Recognition of a phage protein by an antibody Fv

The site on this phage protein posed a mixed chemical problem. Aromatic and aliphatic side chains lay among carboxylates and exposed backbone, so a binder had to cover nonpolar surface while satisfying polar groups that would otherwise bond to water. All structures and binding effects described here were computed, and none was measured.

Target sequence: MKIKLLTDGGYKALEGIKFPVVVDGFEYDGLEHCVGVMGSELLRIGAEDEFMYDAADLSFLVGEECEIVDE

Starting Fv: VH: EVQLVESGAEVKKPGASVKVSCKASGYTFRHYIMHWVRQAPGQRLEWMGWIFPRYGLEKYSQKFQDRVTITRDTSASTAYMELSSLRSEDTAIYYCARGTPLSEDFFSALVSYLLLYWGQGTLVTVSS VL: QSALTQPASVSGSPGQSITISCTGTSSDVVLSDYVSWFQQHPGKAPKLMLYDVSKRPSGVSSRFSGSKSGNTASLTISGLQAEDEADYYCSSQVALHTFVFGGGTKLTVL

This is the structural model for those sequences.
């Protein structure tokens, strides 16, 4: 699914990225109001932390921190 | 046995900064997220942010992200929370609390989350 | 703003059962499946009583039980005792390692 990130979500590793930015994301079971973004996608948009590899994901609150984008 | 021991009470003037320490023992410090939570007199608990000590990954509440810095010294098994530009409404008890163990990724959203171990709390008083 | 609503106070007599509710404040604030309850005595740190809605940590009495239905979680204390007099807070994990807390409920044992 496509996610429009509006803010850094409070993550220090995302400071300095210009928002908004569109990324690929996914949903979590049992957490209805947030979405996840893989570390590889965060590195693509300029995340500075080497911890951001494919196995790592960060979550963002829908509304305050991101919007779900159709298409 | 897991223990979290915080630094002593602080009295500060408006505009100053305070740095609270949380020394951990009884577990592998670098493997567990450390949270900071505060409680003003008669008010609810308020989450401020967390650090994952192994990599220094930090997340902050939007309310606090402009004024809070969370750090750690892994060799001392100690986490720190520094709050700057203090106001009278920052008068509160500040707690550290140990989060869920993390190995290498955050993809464990399905894992039960326990805030079982808390520091004793640090009273910070901001006198006008 | 993410807020959870609890009654300000609840009271009961020794031996009774009482229930404390915790509700999301709007259609956009929904409890997750990861709800916790904390007991706090005056001057003490919060103590985890329940996690994942209804699970008890080791050493917590079976008098404490929890449930969730729709956007409301409940803490039930059976066989009420004087030492149960405390403040009780719910919390919900709303994102990975990110929580919101309820306003707290003062339980008085009369």
């Amino acid at each position: 699914m496509k996610i429009k990130l509006l803010t850094d979500g409070g993550y220090k590793a995302l400071e300095g990225i210009k928002f908004p930015v569109v990324v690929d994301g996914f949903e979590y079971d049992g957490l209805e109001h947030c979405v996840g973004v893989m570390g590889s996608e965060l590195l693509r948009i300029g995340a500075e932390d080497e911890f951001m590899y494919d196995a790592a994901d960060l979550s963002f609150l829908v509304g305050e921190e991101c919007e779900i984008v159709d298409e | 046995e897991v223990q979290l021991v915080e630094s002593g009470a602080e009295v500060k003037k408006p505009g100053a900064s305070v740095k609270v320490s949380c020394k951990a023992s009884g577990y592998t410090f670098r493997h567990y997220i450390m949270h900071w939570v505060r409680q003003a007199p008669g008010q609810r608990l308020e989450w401020m942010g967390w650090i994952f000590p192994r990599y220094g990954l930090e997340k902050y509440s939007q309310k606090f992200q402009d004024r809070v810095t969370i750090t750690r010294d892994t060799s001392a098994s100690t986490a720190y929370m520094e709050l700057s530009s203090l106001r009278s409404e920052d008068t509160a008890i500040y707690y550290c609390a140990r989060g869920t163990p993390l190995s290498e990724d955050f993809f464990s959203a399905l894992v039960s989350y326990l805030l079982l171990y808390w520091g004793q709390g640090t009273l910070v008083t901001v006198s006008s | 703003q993410s807020a959870l609503t609890q009654p300000a106070s609840v009271s009961g007599s020794p031996g009774q059962s009482i229930t404390i509710s915790c509700t999301g404040t709007s259609s956009d604030v929904v409890l997750s499946d990861y709800v916790s309850w904390f007991q706090q005595h005056p001057g003490k740190a919060p103590k985890l009583m329940l996690y994942d809605v209804s699970k008890r940590p080791s050493g917590v009495s079976s008098r404490f039980s929890g449930s969730k239905s729709g956007n409301t979680a409940s803490l039930t204390i059976s066989g009420l005792q004087a030492e149960d007099e405390a403040d009780y807070y719910c919390s919900s994990q709303v994102a990975l390692h990110t929580f919101v807390f309820g306003g707290g409920t003062k339980l008085t044992v009369l």

Binder residues are marked HC (heavy chain) or LC (light chain), and unmarked residues belong to the target. Numbering runs sequentially along each chain and follows no antibody scheme.

In the starting model, CDR-H2 lay against Tyr11, Lys12 and Phe51, while CDR-H3 met Phe51 and Asp57. The light chain covered parts of the stretch from Tyr28 to Cys34, along with Ser59 and Leu61. Each variant was built on, and compared with, the best design so far, called the template.

HC Lys59Tyr/LC Tyr34Phe was expected to weaken the complex greatly. The lysine had rested on Tyr11 and hydrogen-bonded to the Gly9 backbone, while LC Tyr34 had covered Gly30 and Leu31. A rigid ring may be a poor substitute for a flexible amine, but the variant had no reliable binding geometry, and neither mutation could be singled out.

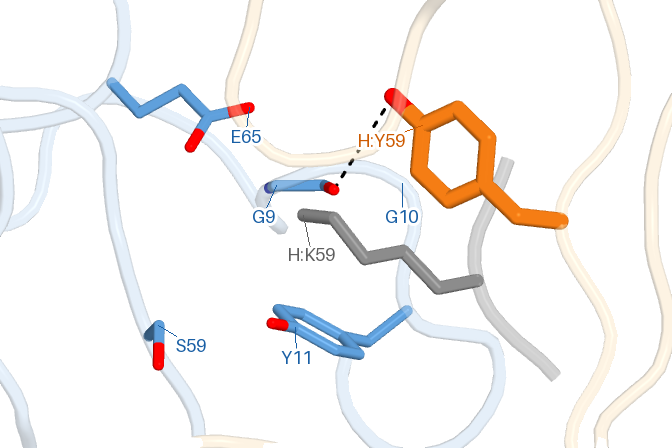
HC Lys59Tyr near Gly9, Gly10, Tyr11, Ser59 and Glu65, with the old side chain gray, the new one orange and target residues blue. Only one of the repeated predictions is pictured each time, with dashes for its possible hydrogen bonds; the text follows the consensus of the predictions, so the two can differ.

For HC Phe106Trp/LC Tyr34His, the computed verdict was strongly destabilizing for binding. The pair enlarged a CDR-H3 ring that had lain against Phe51 and put a smaller, more polar ring where CDR-L1 had met Gly30 and Leu31. Either could have spoiled the fit, but the variant could not be placed with confidence.

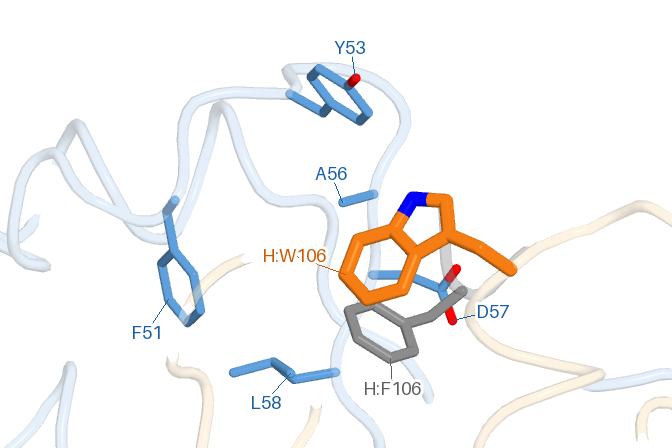
HC Phe106Trp with target Phe51, Tyr53, Ala56, Asp57 and Leu58.

When HC Asp105Gly was put into the binder, predicted affinity fell sharply. This CDR-H3 aspartate had only grazed Ala55, too little contact to explain the loss, and no dependable model of the new complex emerged. The extra backbone freedom of glycine may have unsettled the loop in this template.

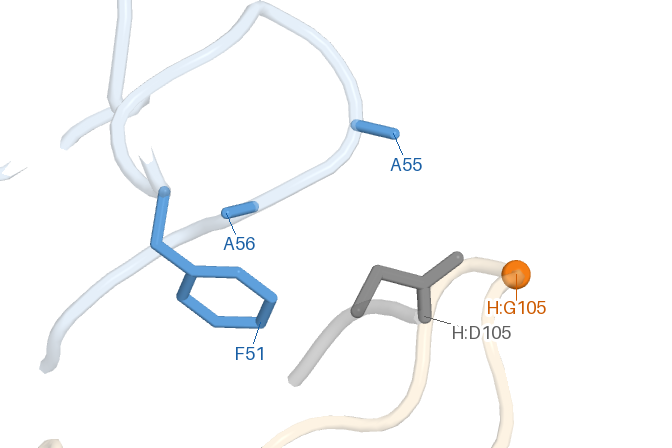
HC Asp105Gly, laid onto the earlier design's pose, near target Phe51, Ala55 and Ala56.

HC Phe52Tyr/LC Leu31Ala would, on this prediction, make binding much stronger. Neither original residue had held a steady contact. The new CDR-H2 tyrosine packed against Tyr53, perhaps because a phenol offers an aromatic face while tolerating water at its edge, and the CDR-L1 alanine still made no lasting contact. Elsewhere, HC Leu57 gained Leu58, and LC Asp33 lost its backbone hydrogen bond and packing with Gly30. Credit belonged to the pair, and this variant became the template.

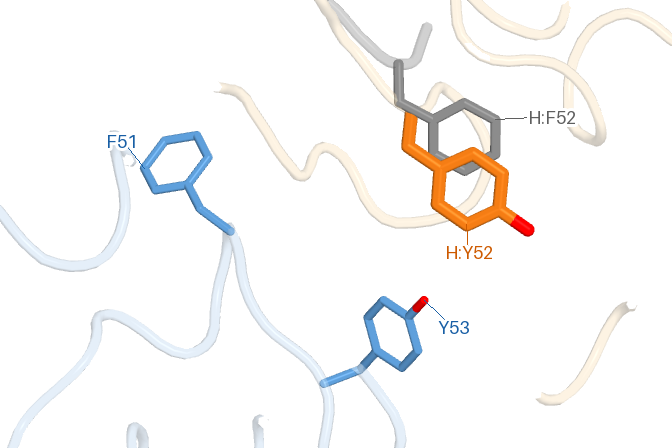
HC Phe52Tyr with target Phe51 and Tyr53.

Carrying HC Ser108Gly/LC Val94Leu, the binder was severely impaired in modelled binding relative to the template. The CDR-H3 serine had hydrogen-bonded to Asp57 through both backbone and side chain, whereas the CDR-L3 valine had merely brushed Leu61. Losing a hydroxyl well suited to an aspartate was a plausible cost, though the bulkier leucine may also have contributed. The new geometry remained uncertain.

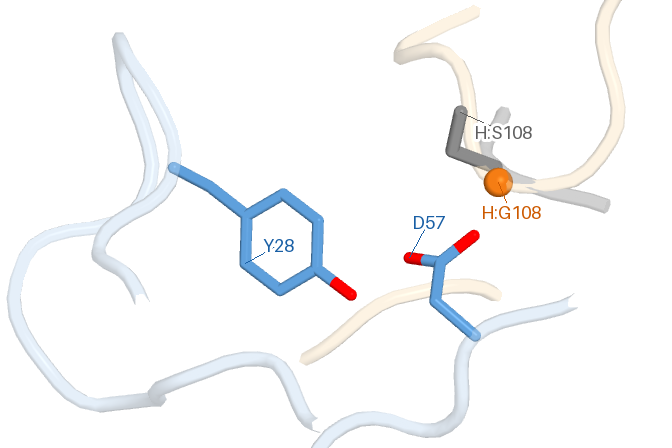
HC Ser108Gly with target Tyr28 and Asp57.

LC Leu96Ile was expected to weaken the complex markedly. This CDR-L3 leucine had nestled against Tyr28, Leu31 and Ser59, with a backbone hydrogen bond to Ser59. Isoleucine kept all but the Leu31 contact, and HC Lys59 gained a salt bridge with Glu65. Branching closer to the backbone apparently suited this surface less well.

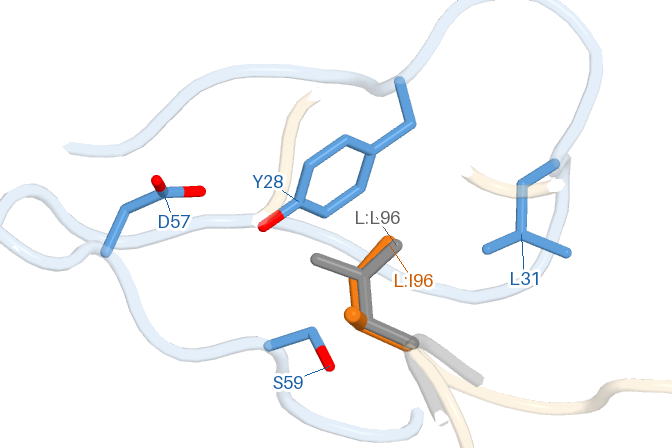
LC Leu96Ile with target Tyr28, Leu31, Asp57 and Ser59.

The prediction for HC Tyr55Met/HC Phe107Tyr was strongly destabilizing for binding. In CDR-H2, methionine retained the tyrosine's contact with Tyr53 and added Phe51. In CDR-H3, the phenylalanine had lain on Ala56 and Asp57, while its replacement met Tyr53, Ala56 and Leu58 and hydrogen-bonded to the Phe51 backbone. HC Lys59 again paired with Glu65. These added contacts did not explain the loss, though ordering a flexible methionine or desolvating a hydroxyl could have been costly.

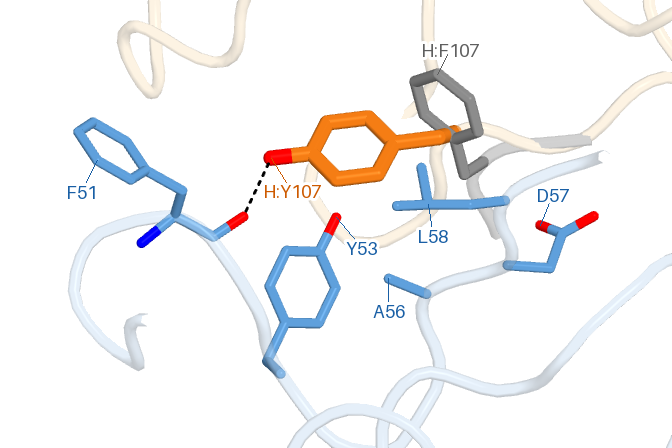
HC Phe107Tyr with target Phe51, Tyr53, Ala56, Asp57 and Leu58.

With HC Gly56Thr/LC Ser27Lys in the binder, computed affinity dropped steeply. The CDR-H2 threonine only skimmed Phe51, as glycine had, and the CDR-L1 lysine turned a faint contact with His33 into a backbone hydrogen bond. HC Leu110 also reached Leu31, and HC Lys59 bridged to Glu65. The cost may have been conformational, since glycine permits turns that threonine resists, but the two effects were not separated.

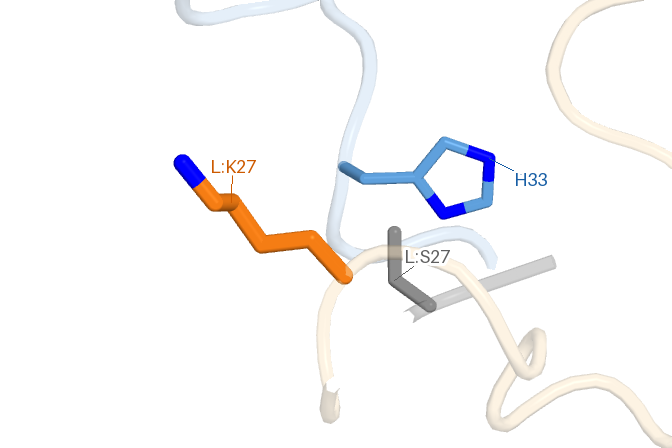
LC Ser27Lys with target His33.

LC Ala31Ser would, as modelled, make binding much weaker. The alanine had no persistent partner, and serine made only glancing contact with Glu32. So small a change at the interface left the size of the loss unexplained.

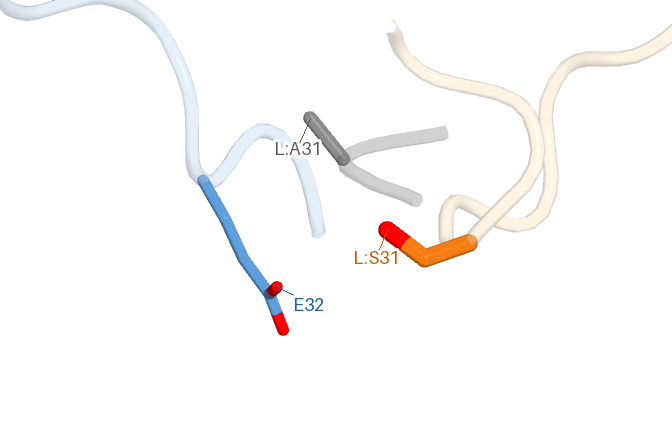
LC Ala31Ser near target Glu32, with the old binder laid onto the new pose.

Carrying HC Glu58Leu, the binder was impaired in predicted binding. Leucine preserved this CDR-H2 position's packing and backbone hydrogen bond with Lys12, and it also reached Phe51. Across the interface, LC Asp28 gained His33, but LC Tyr34 lost Leu31 and LC Leu96 lost its hydrogen bond to Ser59. A local hydrophobic gain seemed to come at the light chain's expense.

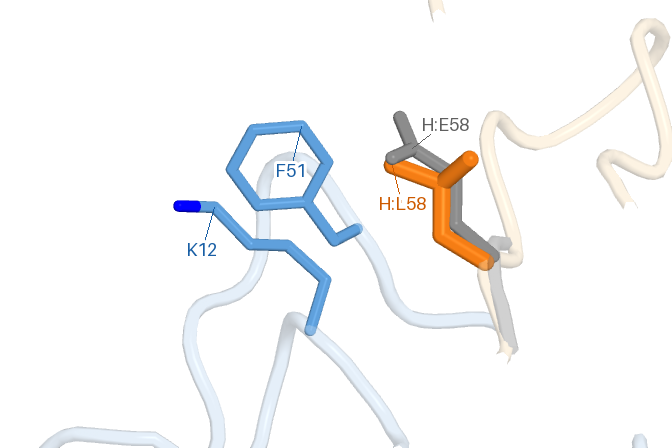
HC Glu58Leu with target Lys12 and Phe51.

HC Gly56Phe was expected to weaken the complex greatly. The new ring packed against Phe51, which glycine had scarcely reached. Both variants that placed a side chain here fared badly, suggesting that CDR-H2 depended on the small size or backbone freedom of glycine.

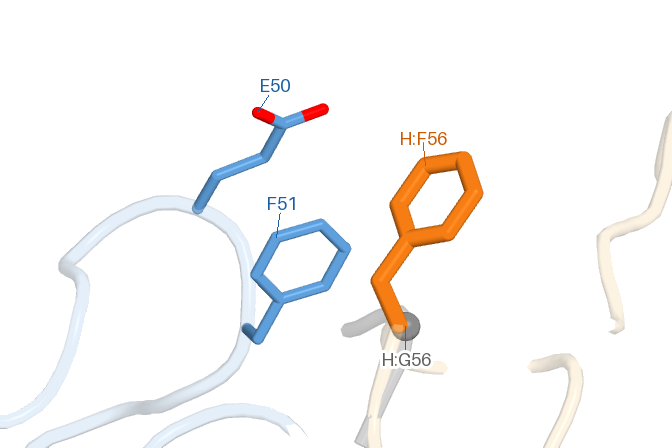
HC Gly56Phe with target Glu50 and Phe51.

For HC Glu58Leu/LC Gln93Arg, the modelled verdict was heavily destabilizing for binding. The glutamate had held Lys12, and the CDR-L3 glutamine had lightly touched Leu31. Because the leucine alone had cost less, a long, charged arginine near that nonpolar residue probably added to the damage, although there was no trustworthy structure to show how.

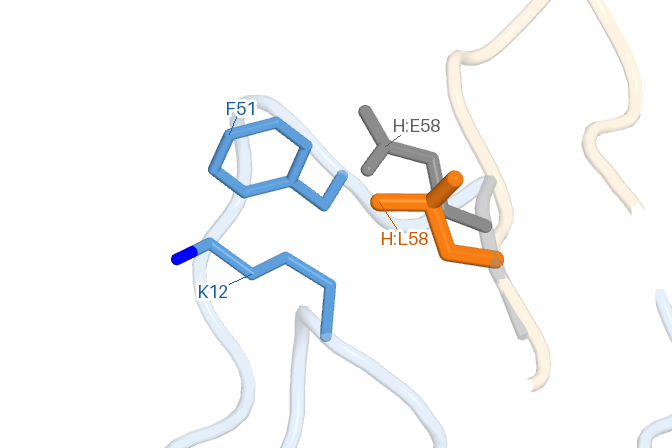
HC Glu58Leu in the double variant, with target Lys12 and Phe51.

When LC Ala95Pro was introduced, predicted affinity fell far below the template's. The alanine had sat at the margins of Leu31, Cys34, Ser59 and Leu61. Proline removes an amide hydrogen and restricts the backbone, so it may have distorted CDR-L3 beside LC Leu96, but its own placement was unresolved.

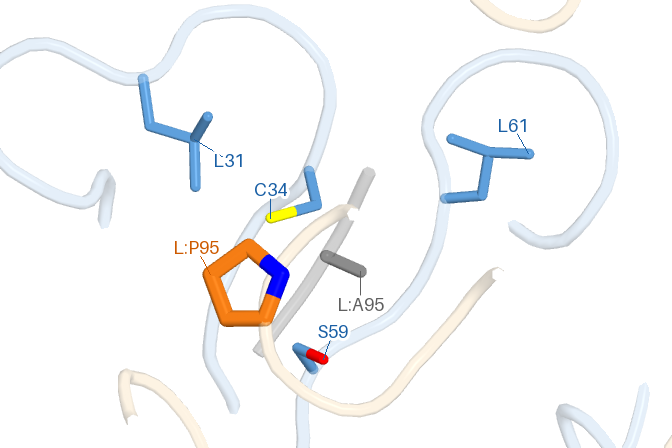
LC Ala95Pro with target Leu31, Cys34, Ser59 and Leu61.

HC Asp105Gly, now made in the template containing HC Tyr52 and LC Ala31, would on this prediction make binding stronger. In place of the aspartate's slight contact with Ala55, glycine formed a backbone hydrogen bond to Tyr53. HC Leu57 also gained Tyr53, and HC Ser108 gained Tyr28. The same mutation had been very unfavorable in the starting design, so a flexible, less acidic loop perhaps helped only once CDR-H2 had engaged Tyr53. This variant became the template.

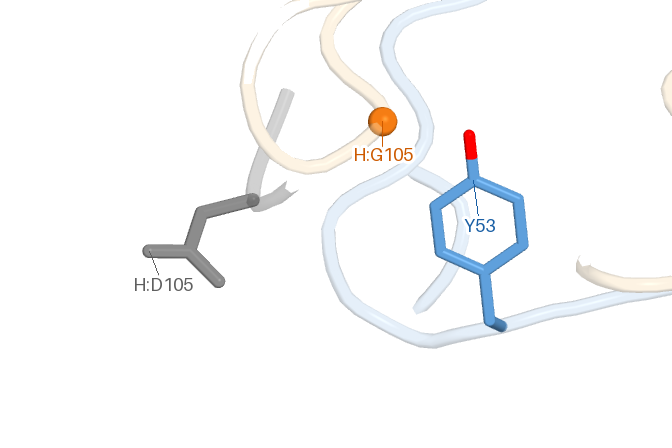
HC Asp105Gly near target Tyr53, with the old binder laid onto the new pose.

Carrying HC Ala109Lys, the binder was greatly impaired in computed binding. The alanine had made no steady target contact, and the variant found no convincing orientation, so contacts offered no explanation. A long cationic side chain may have disturbed CDR-H3 next to HC Ser108.

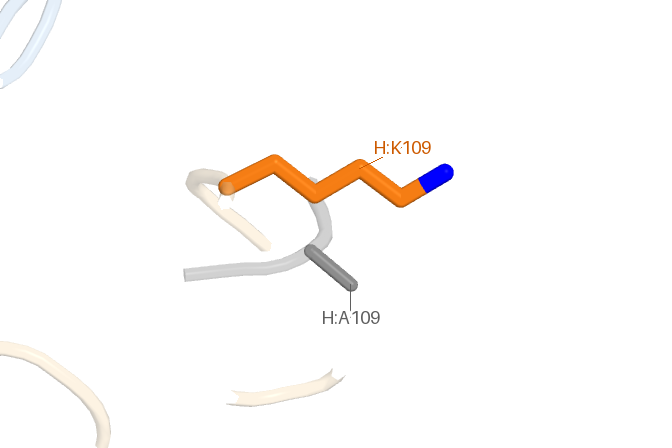
HC Ala109Lys, laid onto the earlier design's pose, with no target residue close enough to draw.

LC Leu96Ile, repeated in the new template, was expected to weaken the complex. This time isoleucine kept all of leucine's contacts, so losing Leu31 could not be the general explanation. HC Gly105 and HC Leu57 both let go of Tyr53, and HC Phe106 moved from Ala55 to Asp57. The altered branching may have changed how the whole Fv was seated.

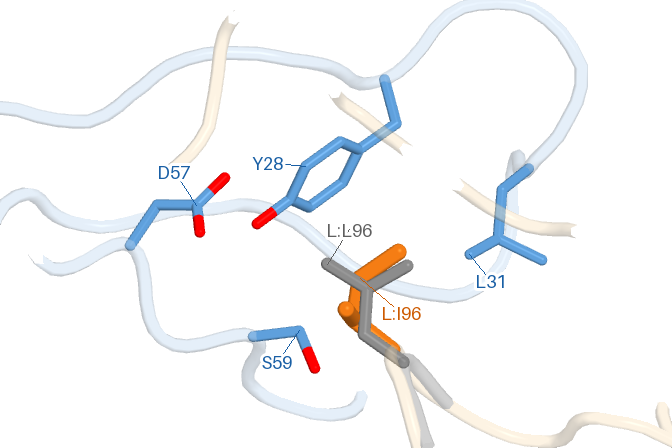
LC Leu96Ile among target Tyr28, Leu31, Asp57 and Ser59.

For LC Gln93Glu/LC Leu96Ile, the predicted verdict was strongly destabilizing for binding. Both positions lost touch with Leu31, although isoleucine still held Tyr28 and Ser59. HC Gly105 and HC Leu57 again released Tyr53, while HC Phe107 gained packing with Asp57. The loss exceeded that from isoleucine alone, suggesting that a negative charge near Leu31 was no more welcome than a positive one.

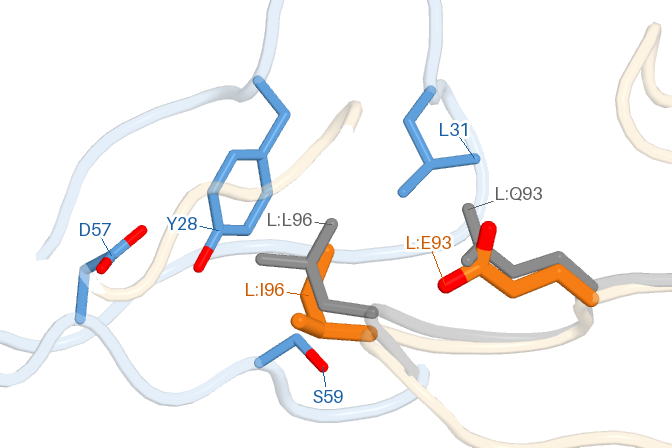
LC Gln93Glu/LC Leu96Ile with target Tyr28, Leu31, Asp57 and Ser59.

When HC Gly99Asp/HC Leu114Ala went into the binder, modelled affinity fell. Neither CDR-H3 position had a steady target contact before or after. Yet HC Gly105 and HC Leu57 lost Tyr53, and HC Phe106 lost Ala55. Meanwhile LC Tyr34 gained Gly30 and a hydrogen bond to the Asp29 backbone, and LC Val94 gained Leu61. Changes at the base of the loop may have displaced its tip.

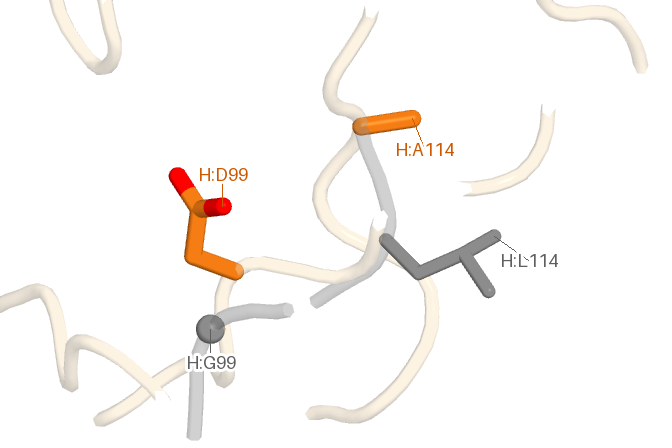
HC Gly99Asp/HC Leu114Ala, with no target residue close enough to draw.

The best design overall carried HC Phe52Tyr/HC Asp105Gly/LC Leu31Ala. It was predicted to bind far better than the starting Fv, with moderate confidence in the modelled interface.

Final Fv: VH: EVQLVESGAEVKKPGASVKVSCKASGYTFRHYIMHWVRQAPGQRLEWMGWIYPRYGLEKYSQKFQDRVTITRDTSASTAYMELSSLRSEDTAIYYCARGTPLSEGFFSALVSYLLLYWGQGTLVTVSS VL: QSALTQPASVSGSPGQSITISCTGTSSDVVASDYVSWFQQHPGKAPKLMLYDVSKRPSGVSSRFSGSKSGNTASLTISGLQAEDEADYYCSSQVALHTFVFGGGTKLTVL

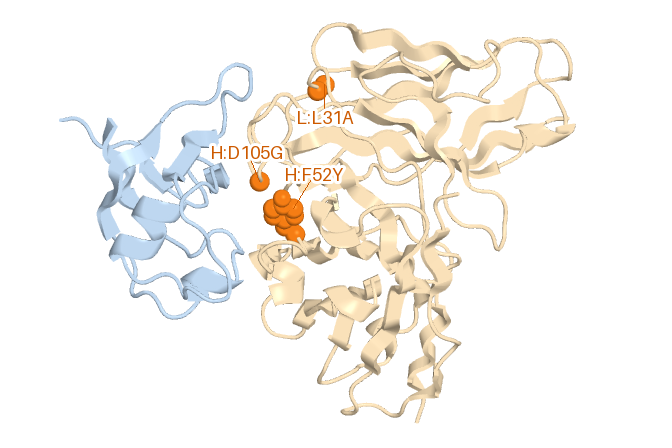
The whole final complex, with the target pale blue, the binder pale orange and the side chains that differ from the start as orange spheres.

The predictions favored a binder that surrounded Tyr53 with the aromatic rings of HC Tyr52 and HC Tyr55, the aliphatic HC Leu57 and a backbone hydrogen bond from HC Gly105. That glycine helped only with HC Phe52Tyr/LC Leu31Ala already present. HC Trp50, HC Leu57 and HC Lys59 covered Tyr11, while the backbones of HC Glu58 and HC Tyr60 paired with Lys12 and Gly10. Asp57 was met by the small hydroxyl side chain of HC Ser108 and by the CDR-H3 backbone, with the nonpolar rings of HC Phe106 and HC Phe107 on Ala55 and Leu58. Against Tyr28, Leu31 and Ser59, LC Leu96 was preferred to its isomer.

The predictions disfavored a side chain at HC Gly56, charge at LC Gln93, lysine at HC Ala109, serine at LC Ala31, proline at LC Ala95 and the paired changes at the base of CDR-H3. Added contacts often accompanied weaker computed binding, and the favored designs tightened the fit around Tyr53 while leaving CDR-L3 as it was.